The target is a 69-residue sequence from Mediator of RNA polymerase II transcription subunit 15 of Cucujiformia, and may represent a single domain. Its binding site is mostly helical, combining Ile-, Leu- and Val-rich surface with charged side chains.

Target sequence: MADYSWRTRTFRQSIVGKIGEAVRKSGMRTPKNSKEMEKHIFQQAKNQEEYLILVARLIIHIRDMRSRL

Starting antibody Fv: VH: EVQLVESGGGLVQPGGSLRLSCAASGFSLDDYIIHWVRQAPGKGLEWVAAILVDLDFTYYADSVKGRFTISADTSKNTAYLQMNSLRAEDTAVYYCSRYNPLTGSTVWGQGTLVTVSS VL: DIQMTQSPSSLSASVGDRVTITCRASQDIGDNLAWYQQKPGKAPKLLIYSADTLHSGVPSRFSGSRSGTDFTLTISSLQPEDFATYYCQQNNLLRITFGQGTKVEIK

The predicted pose of the binder on its target:
Amino acid sequence: MADYSWRTRTFRQSIVGKIGEAVRKSGMRTPKNSKEMEKHIFQQAKNQEEYLILVARLIIHIRDMRSRL
Amino acid sequence: EVQLVESGGGLVQPGGSLRLSCAASGFSLDDYIIHWVRQAPGKGLEWVAAILVDLDFTYYADSVKGRFTISADTSKNTAYLQMNSLRAEDTAVYYCSRYNPLTGSTVWGQGTLVTVSS
Amino acid sequence: DIQMTQSPSSLSASVGDRVTITCRASQDIGDNLAWYQQKPGKAPKLLIYSADTLHSGVPSRFSGSRSGTDFTLTISSLQPEDFATYYCQQNNLLRITFGQGTKVEIK
């Protein structure tokens, strides 16, 4: 049975929170908010594994921009 | 400098348990994916488990699912592999590896030997 | 699972030879492919990541390339220290997988 827990509002909101934390710590000024960034990833991912790797890439990208500032 | 150091390997009887540690320095485990990879004597590399530390999400190879548990303690900057119900085929050098999912680059420890034998 | 079919399983070559090792992925992995060198008793050493990006400190005689799901590691002029086993590894998914390895031996 495929695990669909990653599609729930509660789980997605927790991921939005993680992205938001990374954005706030980076000092990055982006026109997109954390919810929009998560929504883009959610629409692209076909399963949980794809969703999580895309989220991880985004968070590390945001953190990497902070270390360069 | 960025470094990973595995420890906790040793000789154990079939059915036994062992906990491996992967102590990280020079970076935060929160920022990366940690893999355990093993290599049986004279054999190739076999992936065992992964943890997305920040998200607290784990994945396992079918050969170890239900017997092994990967975890991390961010306060100690250390990842772990709890190995239960060990079998002879689990005999290998166990490496931990830091994976950067943005760049694709990795950092590896030097490995710790686990021998499962009567 | 994404299977990586690596070939050949072994080869014999002389110092100075051009050596080519291939890996084929069972599905599209983009550029999410790394190459490792491993000598007996040592941890794998990263050579190339992102299919064609040379890791820091790796000699320029090593190069990687991609054509679709086929990936190639090339050593342009084999040196004595290059006799080792080489592995490809995909990291397109969290469940990573390795090729079976290619042992490069002195002729």

Numbering is sequential along each chain. Binder residues are marked VH or VL, and unmarked residues are the target's. The site spans Asn47 to Arg63, with Ile15 and Lys18 alongside. Initially, the VL contacts center on Glu49, while the VH loops reach from Gln48 to Arg63. All structures and effects here come from computational prediction, and real binding may differ.

Round 1 makes VH D54M, which is expected to enhance affinity. The aspartate in CDR-H2 forms salt bridges with Lys18 and Arg63, plus a backbone hydrogen bond to Lys18. Methionine gives these up to lie against Ala56, Ile59 and Ile60, suggesting that covering this nonpolar patch is worth more than pairing the nearby charges. This design becomes the reference, the best so far, on which new mutations are made and judged.

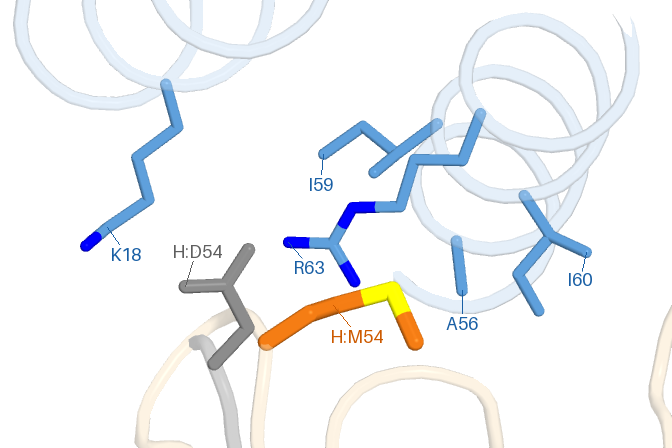
VH D54M with Lys18, Ala56, Ile59, Ile60 and Arg63, showing the old side chain in gray, the new one in orange and target residues in blue. In every panel, a dashed line is a polar contact in that particular model; the text counts only contacts that most of the models share.

Round 2 tries VH L52S+L55A+L102I, and predicted binding is much weaker. VH Ser52 loses the leucine's contact with Leu52, VH Ala55 trades Lys18 and Val55 for Ala56, and VH Ile102 touches Arg57 in place of Ile60. Shrinking two CDR-H2 leucines probably removes useful packing, and a new salt bridge from VH Asp56 to Lys18 does not compensate.

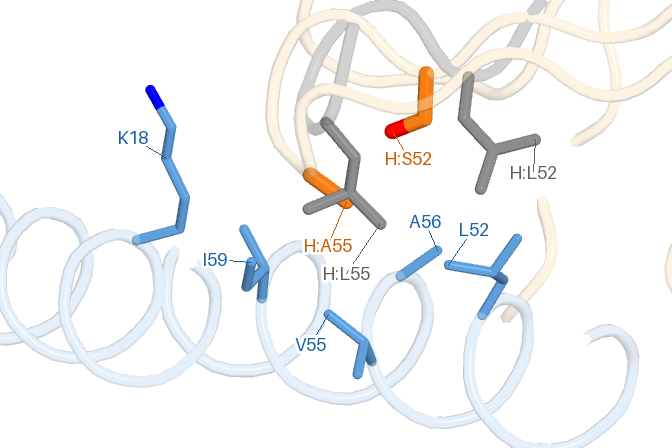
VH L52S+L55A with Lys18, Leu52, Val55, Ala56 and Ile59.

In round 3, VH M54V+F57L is expected to reduce affinity. The short valine keeps only Ile59 of the patch that methionine covers, while VH Leu57 retains Leu52 but loses the ring's contact with Phe11. Either loss could contribute.

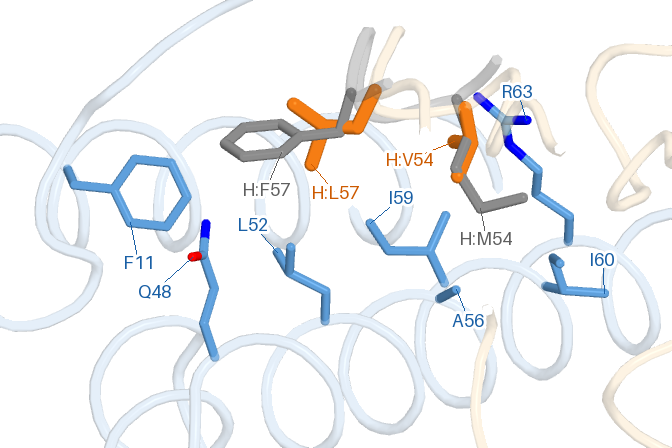
VH M54V+F57L with Phe11, Leu52, Ala56, Ile59 and Ile60.

Round 4 combines VH M54D+S105T with VL H55Q, giving weaker predicted binding. The aspartate regains its salt bridges and leaves the nonpolar patch, while the other two positions have no stable target contact. Together with round 1, this points to the loss of methionine as the cause.

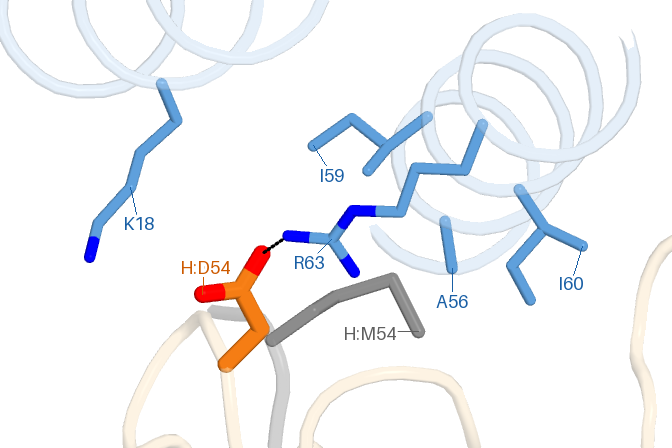
VH M54D with Lys18, Ala56, Ile59, Ile60 and Arg63.

Round 5, VH D30Y+L55V with VL L94Q, is expected to reduce affinity sharply. In the reference, VH Asp30 makes a backbone hydrogen bond with Arg63, VH Leu55 rests on Lys18 and Val55, and VL Leu94 engages Glu49. The variant cannot be placed reliably on the target, so its contacts offer no explanation.

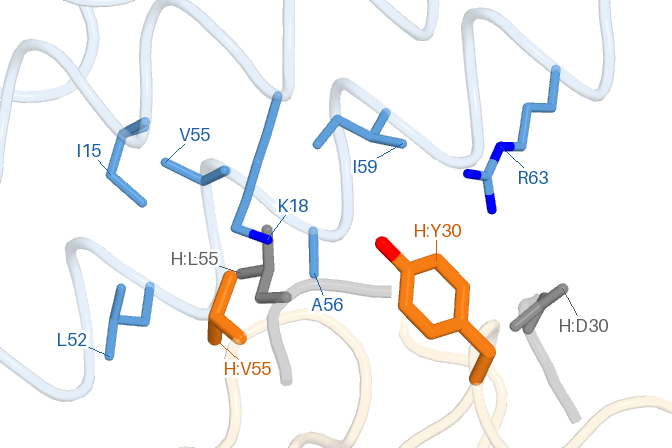
VH D30Y+L55V with Ile15, Lys18, Val55 and Arg63.

Round 6 introduces VL T53N and leaves predicted binding essentially unchanged. Neither side chain at this CDR-L2 position contacts the target consistently. The round 1 design remains the reference.

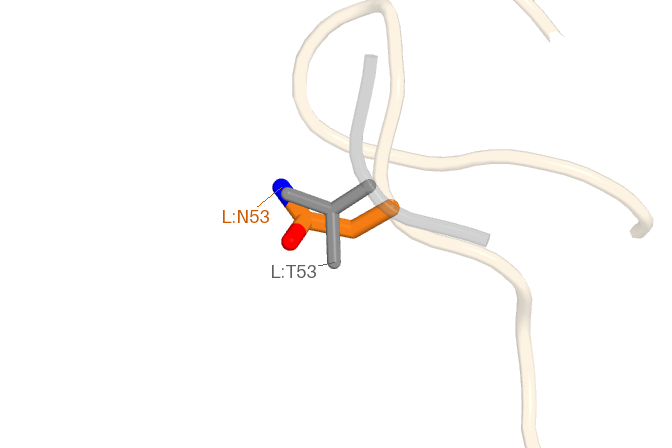
VL T53N, with no target residue near enough to be drawn.

Round 7 pairs VH L102I with VL D31N, and predicted binding is stronger. In CDR-H3, isoleucine keeps Ile60 and exchanges His61 for Arg57, whose long side chain offers some nonpolar surface. VL position 31 has no lasting target contact before or after. The round does not separate the two mutations, and both pass into the new reference.

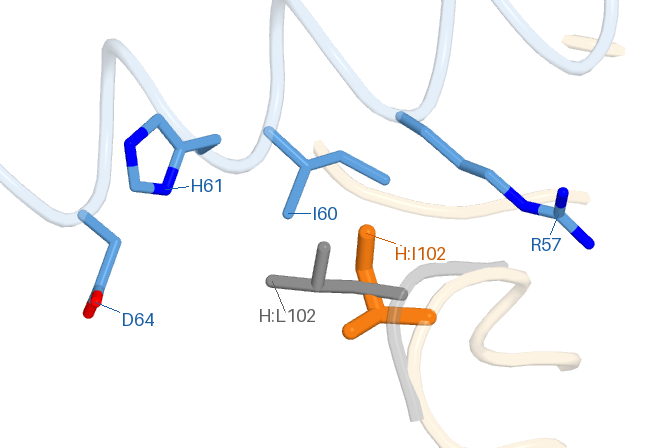
VH L102I with Arg57, Ile60, His61 and Asp64.

With VH D30Q and VL N32A+L93V in round 8, predicted binding becomes far weaker. Neutral VH Gln30 keeps the backbone hydrogen bond to Arg63 but loses the salt bridge that aspartate makes in the current reference. VL Val93 reaches Glu49 but no longer Ile53, and VL position 32 stays out of steady contact. Losses at both ends of the site may add up.

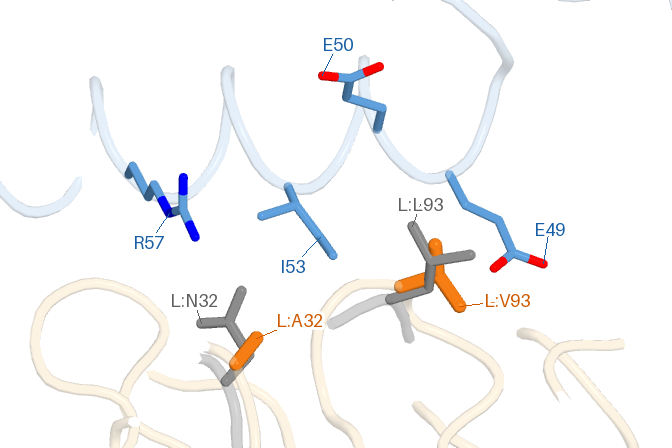
VL N32A+L93V with Glu49, Glu50, Ile53 and Arg57.

Round 9 joins VH L55V to VL R95F and is expected to reduce affinity greatly. Valine stays on Lys18 but shifts from Leu52 and Val55 to Ile15. Phenylalanine loses the arginine's packing and backbone hydrogen bond with Glu49, and removes a positive charge near that acid. VH Tyr59 also lets go of Gln48 and Glu49, so the disruption appears to spread beyond the mutated residues.

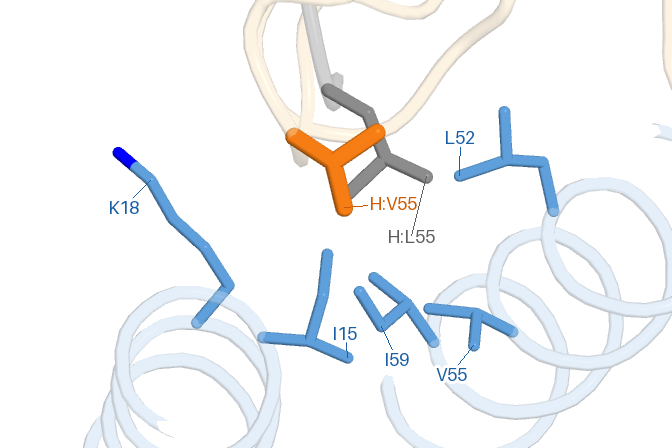
VH L55V with Ile15, Lys18, Leu52, Val55 and Ile59.

Round 10, VH L52V+F57A with VL L94I, is expected to enhance affinity, and the variant becomes the reference. VH Val52 only grazes Ala56, where leucine sat against Leu52 and Ala56. VH Ala57 loses Phe11 and scarcely reaches Leu52. VL Ile94 keeps Glu49 and Ile53 but drops Leu52, and VH Tyr59 loses its hydrogen bond to Gln48. These thinner contacts do not explain the gain, and no single mutation can be credited.

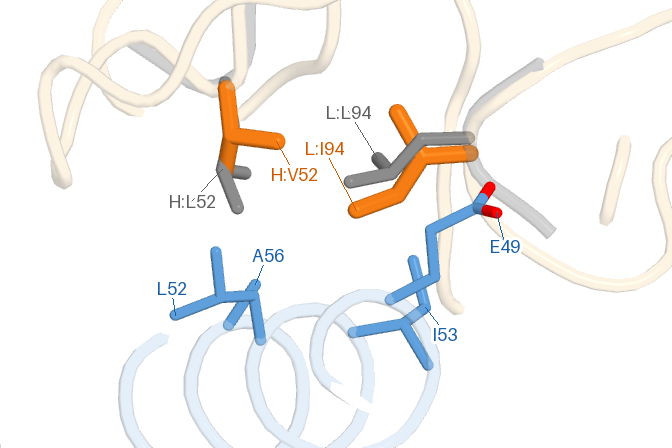
VH L52V and VL L94I with Glu49, Leu52, Ile53 and Ala56.

Round 11 makes VL L93Q alone, and predicted binding is much weaker. The leucine lies against Glu49 and Glu50, whereas glutamine yields no dependable model of the complex. Glutamates have nonpolar stems beneath their charged tips, which may be why a hydrophobic side chain suits this acidic spot.

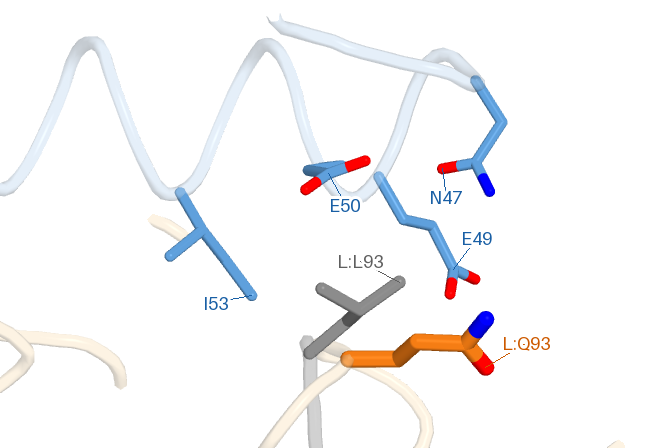
VL L93Q with Asn47, Glu49, Glu50 and Ile53.

In round 12, VH A57Y+Y59H+P101W brings a large drop in expected affinity. Beforehand, VH Ala57 brushes Leu52, VH Tyr59 leans on Glu49, and VH Pro101 touches Ile60 while making a backbone hydrogen bond with Arg57. The variant's placement is uncertain. Tryptophan could crowd the helix or reshape CDR-H3, but the other mutations may matter too.

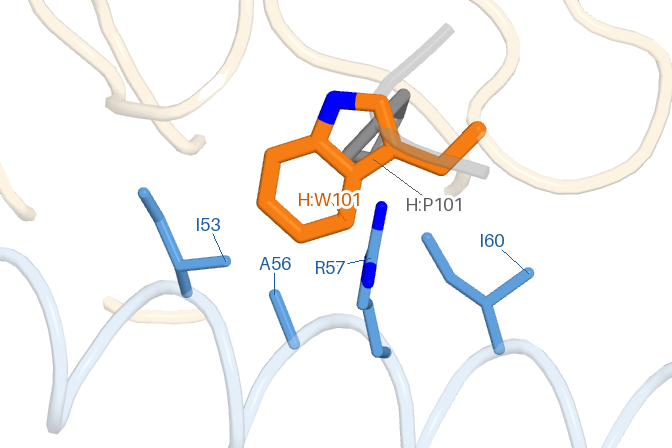
VH P101W with Ile53, Ala56, Arg57 and Ile60.

Round 13 applies VH I102L, and predicted binding is about the same. Leucine keeps Ile60 and returns from Arg57 to His61. Either isomer seems to serve, which cautions against crediting round 7 to isoleucine alone. The reference retains VH Ile102.

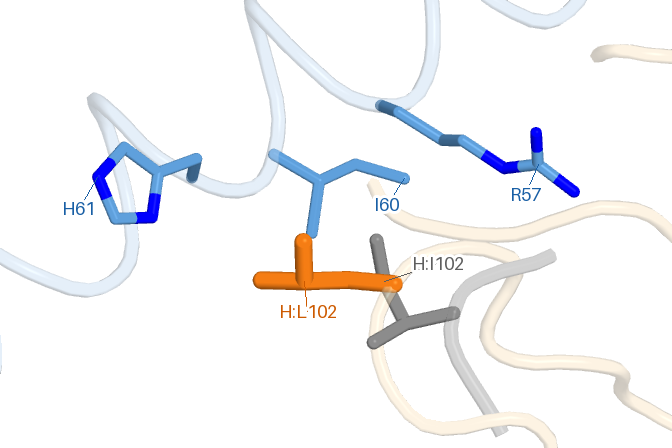
VH I102L with Arg57, Ile60 and His61.

Round 14 tests VH D31Y+M54F with VL L93N, a set expected to reduce affinity severely. It replaces a salt-bridge partner of Arg63, the methionine on the nonpolar patch, and the leucine on Glu49 and Glu50. No trustworthy bound arrangement emerges. The polar residue at VL position 93 echoes round 11, so the effect of the two aromatic rings remains unknown.

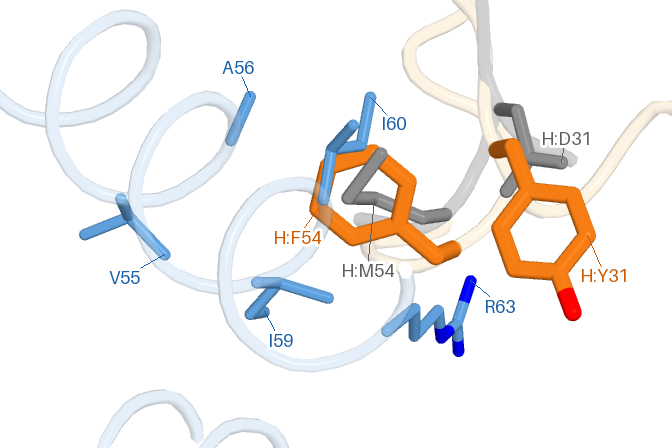
VH D31Y+M54F with Val55, Ala56, Ile59, Ile60 and Arg63.

After VH L55R in round 15, predicted binding is far weaker. Leucine nestles against Lys18, Leu52 and Val55, while the arginine variant cannot be positioned with confidence. A long, positive side chain is plausibly a poor match for a nonpolar surface bordered by a lysine.

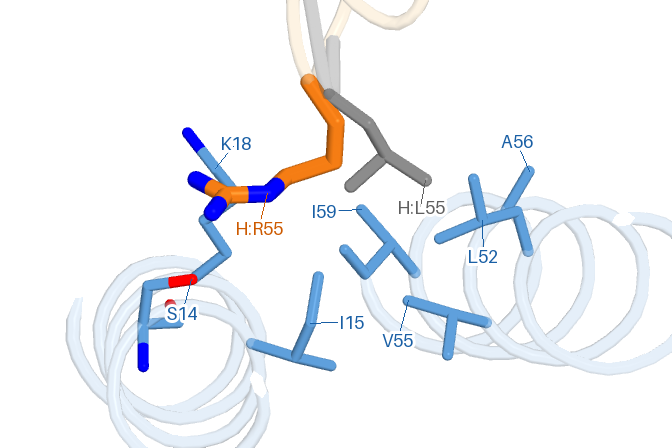
VH L55R, overlaid on the reference's pose, with Ile15, Lys18, Leu52 and Val55.

Round 16 makes VH D31E+P101S+I102E, which is expected to reduce affinity substantially. VH Glu31 preserves the salt bridge to Arg63, although VH Asp30 loses its own. VH Ser101 and VH Glu102 both leave Ile60: the serine hardly meets Arg57, and the glutamate hydrogen-bonds to His61. VH Tyr32 picks up Ile60 and Asp64, but these new contacts apparently cannot replace the nonpolar packing of CDR-H3.

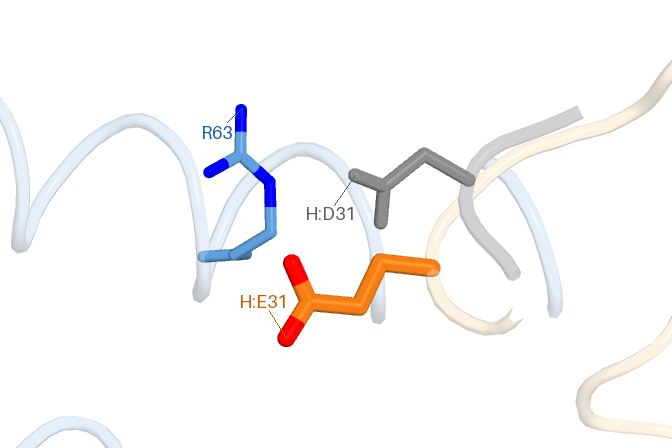
VH D31E with Arg63.

The best design overall is that of round 10, carrying VH L52V+D54M+F57A+L102I and VL D31N+L94I. Its modelled interface is confident, and its predicted binding is much stronger than that of the starting Fv.

Final sequence: VH: EVQLVESGGGLVQPGGSLRLSCAASGFSLDDYIIHWVRQAPGKGLEWVAAIVVMLDATYYADSVKGRFTISADTSKNTAYLQMNSLRAEDTAVYYCSRYNPITGSTVWGQGTLVTVSS VL: DIQMTQSPSSLSASVGDRVTITCRASQDIGNNLAWYQQKPGKAPKLLIYSADTLHSGVPSRFSGSRSGTDFTLTISSLQPEDFATYYCQQNNLIRITFGQGTKVEIK

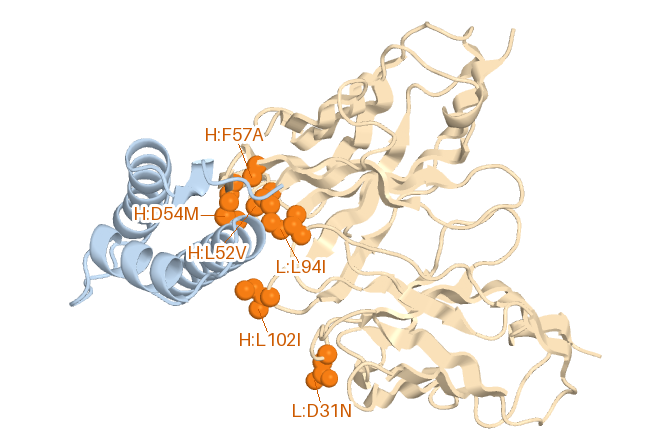
The whole final complex, with the target in pale blue, the binder in pale orange and side chains that differ from the start as orange spheres.

Against this target, the predictions favor a nonpolar center with polar anchors at either end. In the center, they favor methionine at VH position 54 over Ala56, Ile59 and Ile60, and leucine at VH position 55 against Lys18, Leu52 and Val55. VH Pro101 and either isoleucine or leucine at VH position 102 add cover for Ile60. At one end, acidic VH Asp30 and VH Asp31 pair with Arg63. At the other, VH Tyr59, VL Leu93, VL Ile94 and VL Arg95 gather around Glu49, the last two through backbone hydrogen bonds as well as packing. Bulk appears dispensable at VH positions 52 and 57, at least alongside VL Ile94.

The clearest things to avoid, each tested alone, are aspartate at VH position 54, arginine at VH position 55 and glutamine at VL position 93. Combined mutations also argue, less directly, against shortening VH Leu55, making the CDR-H3 contact residues polar, or removing the charges that face Arg63 and Glu49.